Scientist: The binder covers a mostly helical surface, mixing hydrophobic and charged side chains, on an ATP-binding protein from Synechococcus.

The target sequence is MENPSTHKKIINRIVSVPSMDSWDELINFISTETDQYISDKKKSYGLKLAAEEIISNIVRISEDKEGVIIKIKSQKVTSAKGKLAFELVIADNGVYFNPEFDSLENPSPKIKISERKEGGLGLFLAKVSCDSVKYIYKDFFNIYTLSINMEEIHDKLG

The starting 66-residue minibinder is MKPSKEQLLSFFVFLVLYAQSEIVPDIDEDDSEEEKRKKRRDARLEQGQRKRRLRLFFKYFKEIIR

Modelled complex:
Amino acid sequence: MENPSTHKKIINRIVSVPSMDSWDELINFISTETDQYISDKKKSYGLKLAAEEIISNIVRISEDKEGVIIKIKSQKVTSAKGKLAFELVIADNGVYFNPEFDSLENPSPKIKISERKEGGLGLFLAKVSCDSVKYIYKDFFNIYTLSINMEEIHDKLG
Amino acid sequence: MKPSKEQLLSFFVFLVLYAQSEIVPDIDEDDSEEEKRKKRRDARLEQGQRKRRLRLFFKYFKEIIR
């Protein structure tokens, strides 16, 4: 227990089914948590946009699958250097799907519309509208972490 | 690699056109009546999701150009 590390403080969580019937419940959770902790309007709309794109993808992929759940949690994360971030963590135990955020590129102005690949556009929008997006696959869950940097927490001491 | 304001405007135009596109459910003549109803419902819900994405992106974009 020698070095301070990243500290996570979970605020709220929801567990549900990724379906069109649960859509309003999931979106209301995202909106409520984001509005409570993110005052910058650009960052707030960006986080909502990103979360809704990811949830929309999960619902589309899982709509006709049994036993799929979706978990969303909000949390504050403090790095070892004291930098504060607000995070939404979205997880589903559905079909493996890696969005490959690192390989997404800016589409050209005259892009062809791919009906079956529209999730790529939405995932790109998620990537650019948050300060950080991250994906891991663990214990049969796709896990997406959407982060928005907050103001410096040590400003009052200086 | 942040997109330029020109690229974001192009995304907005694309999202407008995408939200205005007619979603025709892919109903097969062999589908049961229950399957047909589900496909029609999903098409309507997808149209609503496209409109919601457009509204959120517009709000996001408006804050960027301010």
């Amino acid at each position: 227990m020698e070095n301070p590390s990243t500290h996570k403080k979970i605020i709220n969580r929801i567990v549900s089914v990724p379906s069109m019937d649960s859509w309003d419940e999931l979106i209301n959770f995202i909106s409520t948590e984001t509005d409570q902790y993110i005052s910058d309007k650009k960052k707030s709309y960006g986080l909502k946009l990103a979360a809704e794109e990811i949830i929309s993808n999960i619902v589309r992929i899982s709509e006709d699958k049994e036993g799929v759940i979706i978990k969303i949690k909000s949390q504050k994360v403090t790095s070892a250097k004291g930098k504060l971030a607000f995070e939404l963590v979205i997880a589903d135990n559905g079909v493996y799907f890696n969005p490959e955020f690192d390989s997404l590129e800016n589409p050209s102005p005259k892009i062809k519309i791919s009906e079956r690949k529209e999730g790529g556009l939405g995932l790109f929008l998620a990537k650019v509208s948050c300060d950080s997006v991250k994906y891991i696959y663990k214990d049969f869950f796709n896990i997406y972490t959407l982060s928005i940097n907050m103001e410096e927490i040590h400003d009052k001491l200086g | 690699m942040k997109p330029s304001k020109e690229q974001l405007l192009s995304f907005f135009v694309f999202l407008v056109l995408y939200a205005q596109s007619e979603i025709v459910p892919d109903i097969d003549e062999d589908d049961s009546e229950e399957e047909k109803r589900k496909k029609r419902r999903d098409a309507r819900l997808e149209q609503g999701q496209r409109k919601r994405r457009l509204r959120l992106f517009f709000k996001y974009f408006k804050e960027i150009i301010r």

Colleague: Every structure and binding verdict here is computed, not measured.

Scientist: Binder Phe57 rests on target Leu125, Tyr60 on target Lys42, Tyr45, Gly46 and Ser129, and Ile64 on target Lys42. Can I order F57A, Y60R and I64V without losing binding?

Colleague: No, predicted binding falls sharply, and no reliable pose emerges. Removing two aromatic rings probably strips away important packing.

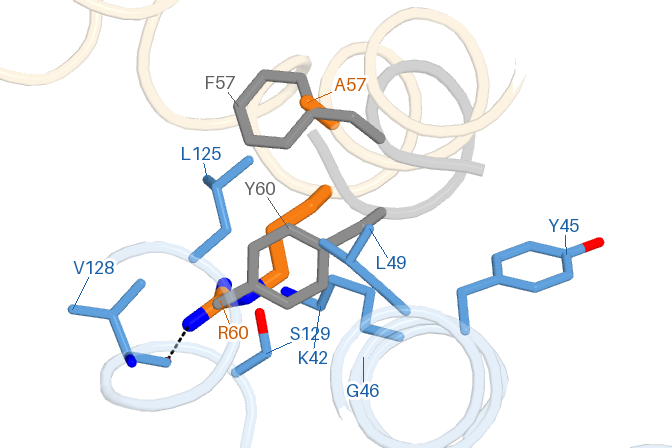
Y60R and F57A near target Tyr45, Leu125 and Ser129, with old side chains gray, new ones orange and target residues blue. Only one of the repeated predictions is pictured each time, with dashes for its possible hydrogen bonds; the discussion ignores those that don't recur across predictions.

Scientist: Binder Glu63 touches target Lys41, Lys42 and Tyr45. Does E63G with Y60W improve binding?

Colleague: No, predicted binding stays about level, so we retain the starting design. Trp60 covers target Tyr45, Gly46, Val128 and Ser129, suggesting another large ring fits. Gly63 makes little contact.

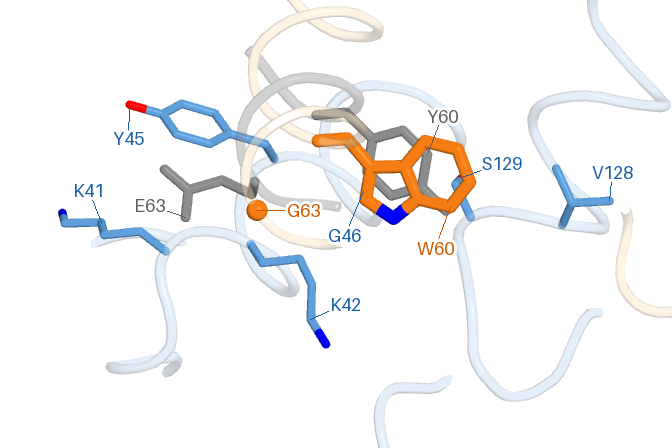
Y60W and E63G near target Lys42, Tyr45 and Ser129.

Scientist: Binder Lys2 has no steady partner, Phe11 touches target Pro107, Leu121, Phe124 and Leu125, Leu45 meets target Met20, and Arg52 pairs with target Glu52. Is K2L, F11Y, L45T, R52L stronger or weaker?

Colleague: Much weaker, by prediction, with no dependable pose. Burying a hydroxyl and removing a salt bridge could both hurt.

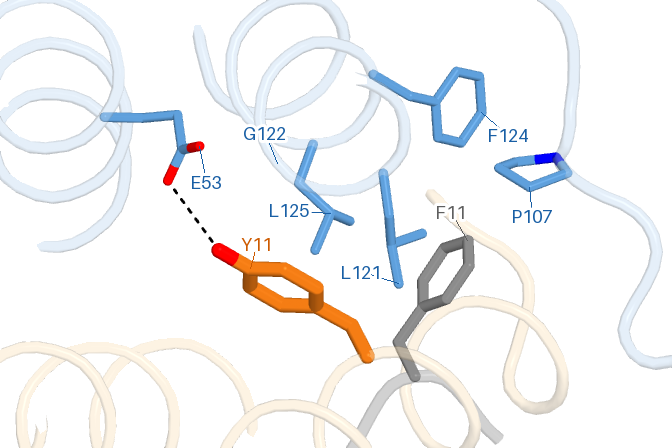
F11Y near target Pro107, Leu121 and Phe124.

Scientist: Binder Arg53 pairs with target Glu53, and Lys59 leans on target Tyr45. Would you keep R53K, K59I, Y60F and E63P?

Colleague: Drop them; predicted binding suffers badly and placement becomes uncertain. Proline may disrupt the second helix, though no replacement is isolated.

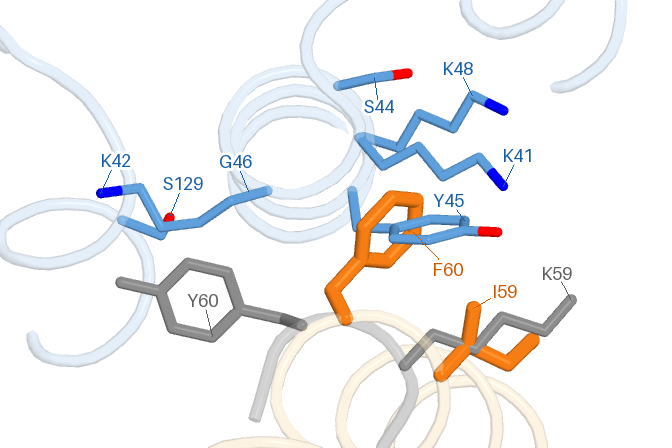
Y60F and K59I, overlaid on the earlier pose, near target Lys42 and Tyr45.

Scientist: Binder Pro3 touches target Val128, while Leu15 grazes target Leu121 and Leu125. Can I safely order K2Q, P3R, L15I and R53S?

Colleague: No, expect a large loss, with no convincing pose. Serine cannot reproduce Arg53's salt bridge, which may contribute.

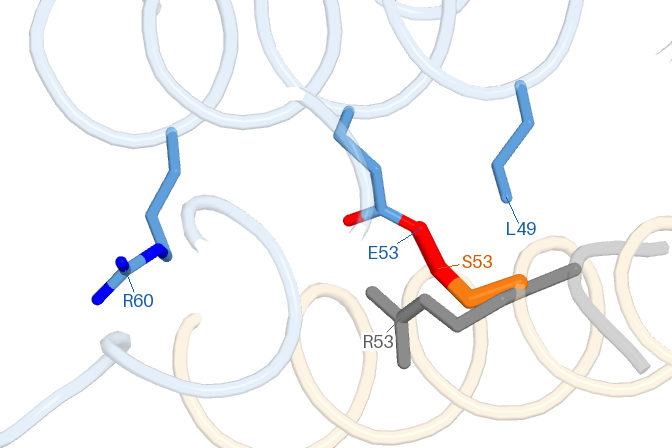
R53S near target Leu49, Glu53 and Arg60.

Scientist: Binder Met1 brushes target Asn106, Phe14 touches target Ile113 and Leu121, and Gln49 grazes target Met20, Trp23 and Ser56. Do M1S, F14Y, Q49R and E63G help?

Colleague: Yes, predicted binding rises greatly, making this the running best. The pose shifts: Arg49 lies against target Trp23 and Ser56, Tyr14 retains target Leu121, and binder Arg52 hydrogen-bonds to target Ser31. Arginine's reach plausibly helps, but the replacements share the credit.

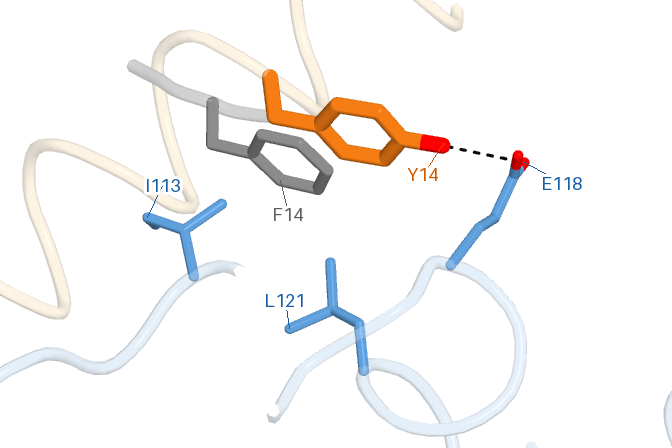
F14Y near target Ile113, Glu118 and Leu121.

Scientist: Binder Lys38 pairs with target Asp21, and Phe61 skims target Leu49, Leu125 and Val128. Is Y14E, K38P, R49M, F61L a stronger or weaker mutant?

Colleague: Far weaker in the prediction. The pose moves, binder Lys38's and Arg41's salt bridges to target Asp21 vanish, and Leu61 loses contact. Met49 still touches target Trp23, but losing positive charge beside an acidic surface probably costs.

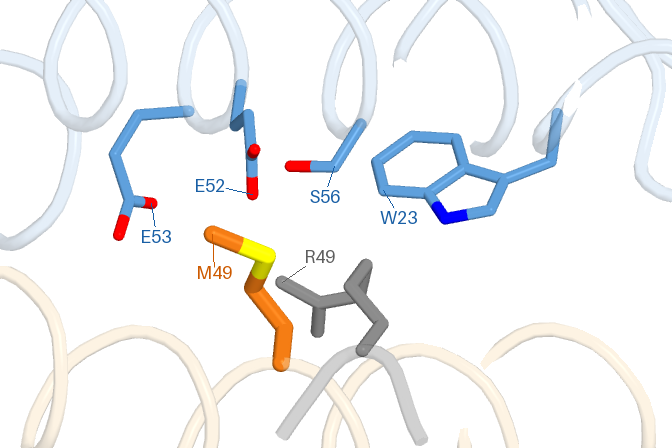
R49M near target Trp23, Glu52, Glu53 and Ser56.

Scientist: Binder Tyr18 now lacks a steady partner, and Leu45 rests on target Met20. Keep or drop Y18D with L45K?

Colleague: Keep them; predicted binding improves, giving a new running best. Lys45 preserves the Met20 packing, hydrogen-bonds to its backbone and pairs with target Asp24. Binder Arg49 also pairs with target Glu53. Asp18 has no steady contact, so lysine is the likelier contributor.

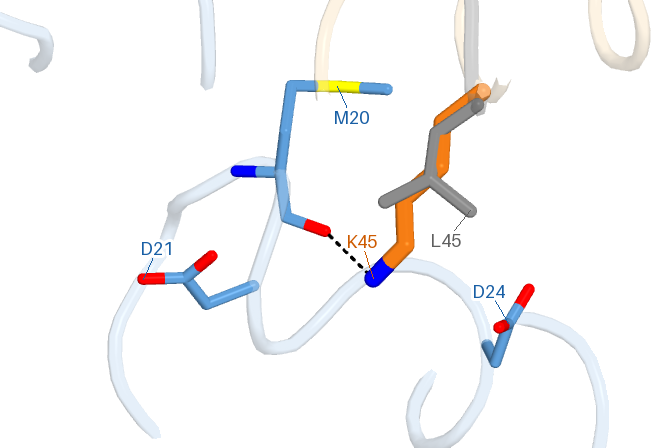
L45K near target Met20, Asp21 and Asp24.

Scientist: Binder Tyr14 now touches target Ile113, Arg116 and Leu121, and Lys59 still meets target Tyr45. Can I order Y14F with K59G without losing binding?

Colleague: Yes, binding is expected to hold steady, though the running best stays. Both new residues only graze the target, suggesting the lost contacts matter little.

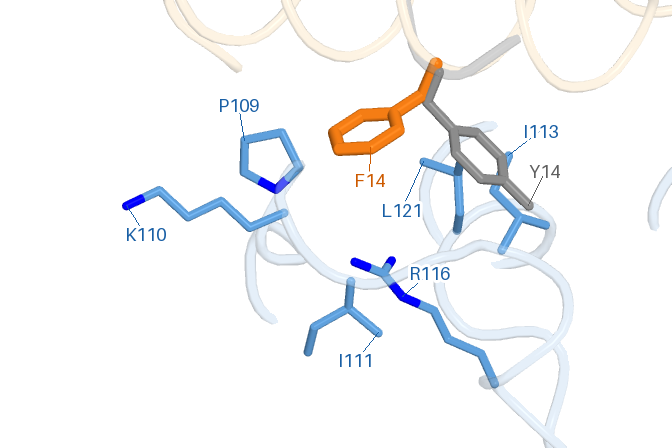
Y14F near target Ile113, Arg116 and Leu121.

Scientist: Binder Glu46 brushes target Met20, and Leu56 sits against target Tyr45, Lys48 and Leu49. Do E46Q, R53Y, L56Q and Y60K improve binding?

Colleague: No, predicted binding is far worse, without a trustworthy pose. Polar side chains at 56 and 60 probably cover this patch poorly.

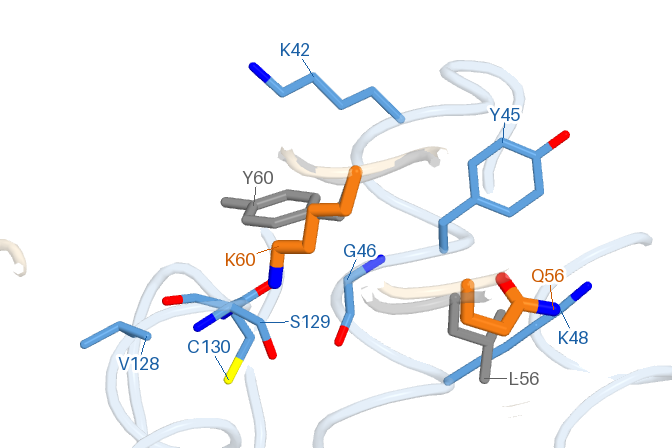
Y60K and L56Q, overlaid on the earlier pose, near target Tyr45, Lys48 and Ser129.

Scientist: Binder Asp42 touches target Met20, close to the like-charged target Asp21. Stronger or weaker with D42W, L56P and Y60I?

Colleague: Much weaker, the prediction says, with no settled pose. A helix-breaking proline and a missing ring could outweigh any relief of repulsion.

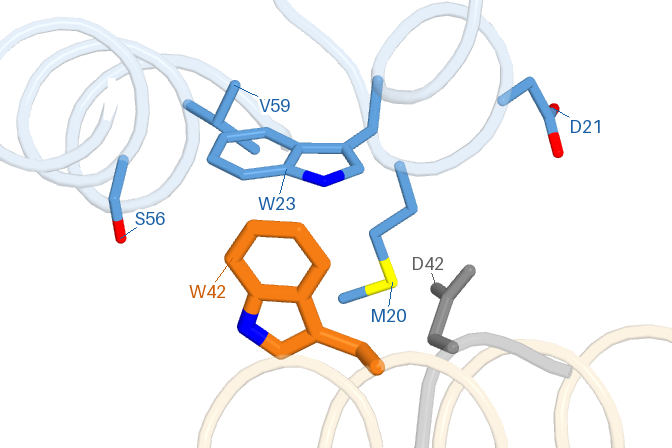
D42W near target Met20, Asp21 and Trp23.

Scientist: Binder Tyr60 currently covers target Lys42, Gly46 and Ser129. Would you keep K59Y with Y60Q?

Colleague: Drop it; predicted binding declines. Tyr59 retains target Tyr45, and Gln60 hydrogen-bonds to target Ser129 but loses target Lys42. That bond seemingly cannot replace a ring.

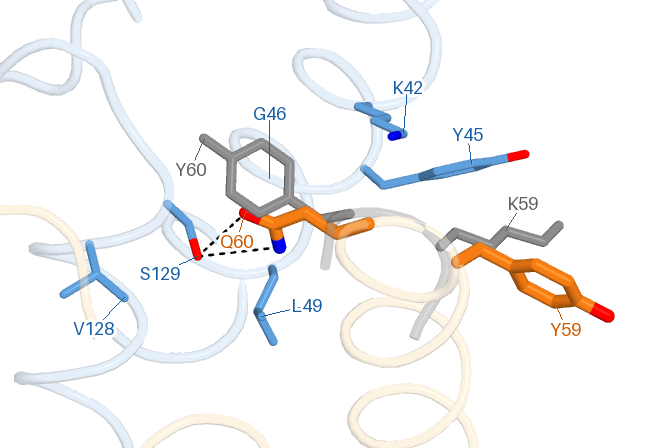
Y60Q and K59Y near target Lys42, Tyr45 and Ser129.

Scientist: Binder Ser1 skims target Asn106 and Val128. Can I safely order S1Y with L56T?

Colleague: No, expect a steep drop. Tyr1 gains target Phe124 and Val128, but Thr56 loses target Lys48, and binder Pro3 and Arg52 shed contacts. Threonine may be too small and polar here.

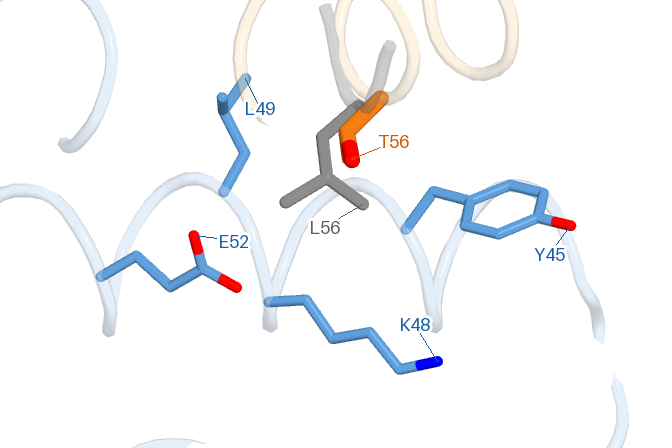
L56T near target Tyr45, Lys48 and Leu49.

Scientist: Binder Arg49 engages target Trp23, Glu53 and Ser56, while Arg52 engages target Ile27, Ser31 and Glu52. Do E46L, R49K and R52K help?

Colleague: No, predicted binding is worse. Leu46 packs against target Met20, but Lys49 loses target Glu53, and Lys52 loses target Ile27 and Ser31. Charge alone apparently cannot match arginine's broad, hydrogen-bonding tip.

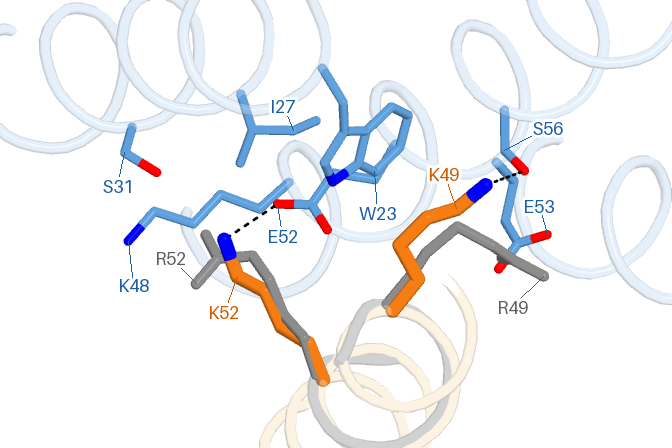
R52K and R49K near target Trp23, Ser31, Glu52 and Glu53.

Scientist: Binder Phe57 still rests on target Leu125, and Phe61 grazes target Leu49 and Val128. Is R49Q, F57W, F61I stronger or weaker?

Colleague: Far weaker, as modelled. Trp57 touches more of the target, but Ile61 loses contact and Gln49 keeps only target Trp23. The missing salt bridge to target Glu53 is one plausible cause.

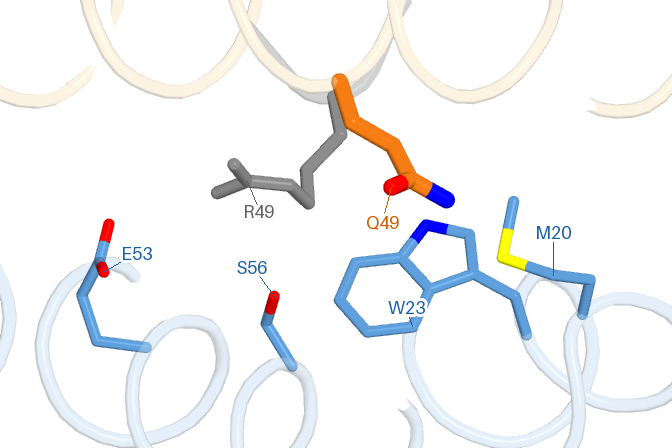
R49Q near target Trp23, Glu53 and Ser56.

Scientist: Keep or drop Y14L, E46D, R52S and F57L, which include the binder's contacts with target Ile113, Glu52 and Leu125?

Colleague: Drop them; predicted binding collapses and the pose is unreliable. Every side chain shrinks, perhaps removing too much contact at once.

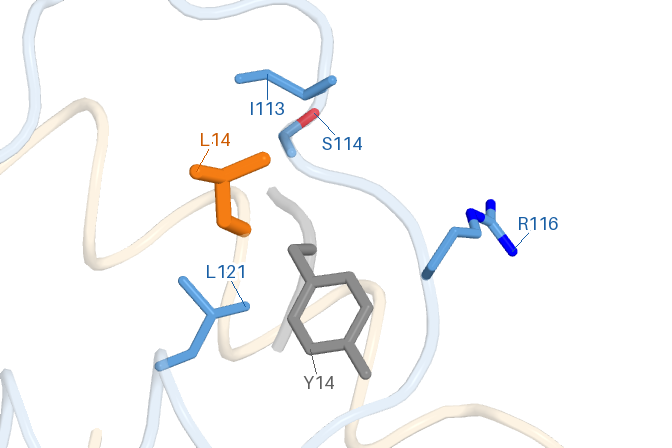
Y14L near target Ile113, Arg116 and Leu121.

Scientist: Binder Pro3 now rests on target Phe124 and Val128. Can I order P3S, R49H and F57Q without losing binding?

Colleague: No, a large loss is predicted, with no credible pose. Two hydrophobic contacts turn polar, and histidine is shorter than arginine and mostly neutral; any could contribute.

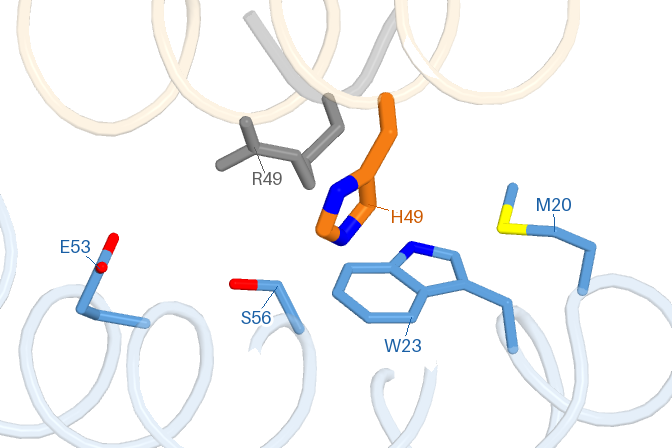
R49H near target Trp23, Glu53 and Ser56.

Scientist: Binder Phe11 now touches target Pro107, Leu121 and Phe124, while Leu56 and Lys59 share target Tyr45. Do F11V, L56F and K59G improve binding?

Colleague: Yes, predicted binding goes up, making this the running best. Val11 retains target Pro107 and Leu121, and Phe56 keeps leucine's partners. Binder Ser1 and Lys2 gain backbone hydrogen bonds to target Asn106, and Gln7 bonds to target Pro107's backbone. Valine may let this end settle closer while phenylalanine fills more space, but neither is isolated.

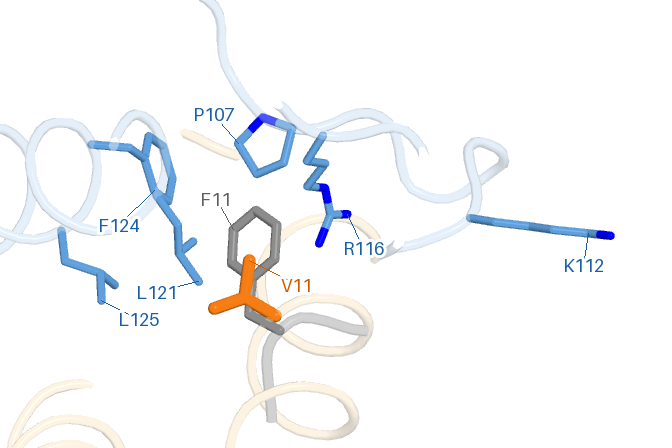
F11V near target Pro107, Leu121 and Phe124.

Scientist: Which design is best overall?

Colleague: That mutant, predicted to bind far better than the start, with a confident interface. It carries M1S, F11V, F14Y, Y18D, L45K, Q49R, L56F, K59G and E63G.

Its sequence is SKPSKEQLLSVFVYLVLDAQSEIVPDIDEDDSEEEKRKKRRDARKEQGRRKRRLRFFFGYFKGIIR

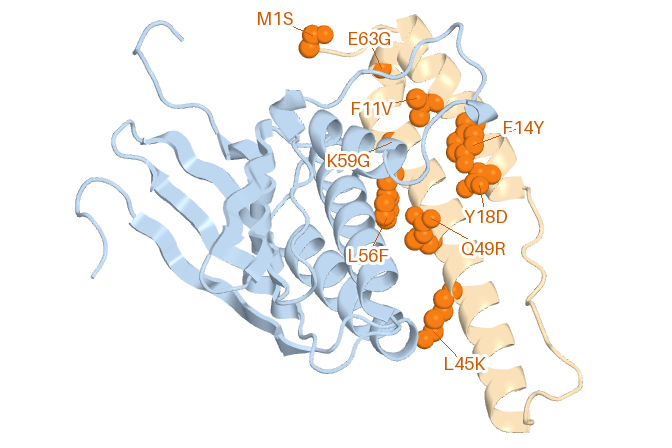
The final complex, with the target pale blue, the binder pale orange and changed side chains as orange spheres.

Scientist: What does this target want from a binder?

Colleague: The predictions favor positive side chains facing its acidic patch: binder Lys38 toward target Asp21, Lys45 beside target Met20, and arginines at 49, 52 and 53 toward target Glu52 and Glu53. They favor hydrophobic bulk over target Tyr45, Leu49 and Leu125, supplied by binder Phe56 and Phe57, with tyrosine or tryptophan at 60. Binder Pro3, Val11 and an aromatic at 14 cover the target's loop and the stretch from Ile113 to Val128, while 59 and 63 tolerate glycine.

They disfavor new helical prolines, polar residues at 56, 57 or 60, and giving up those arginines. Since replacements always came in groups, each preference remains an inference.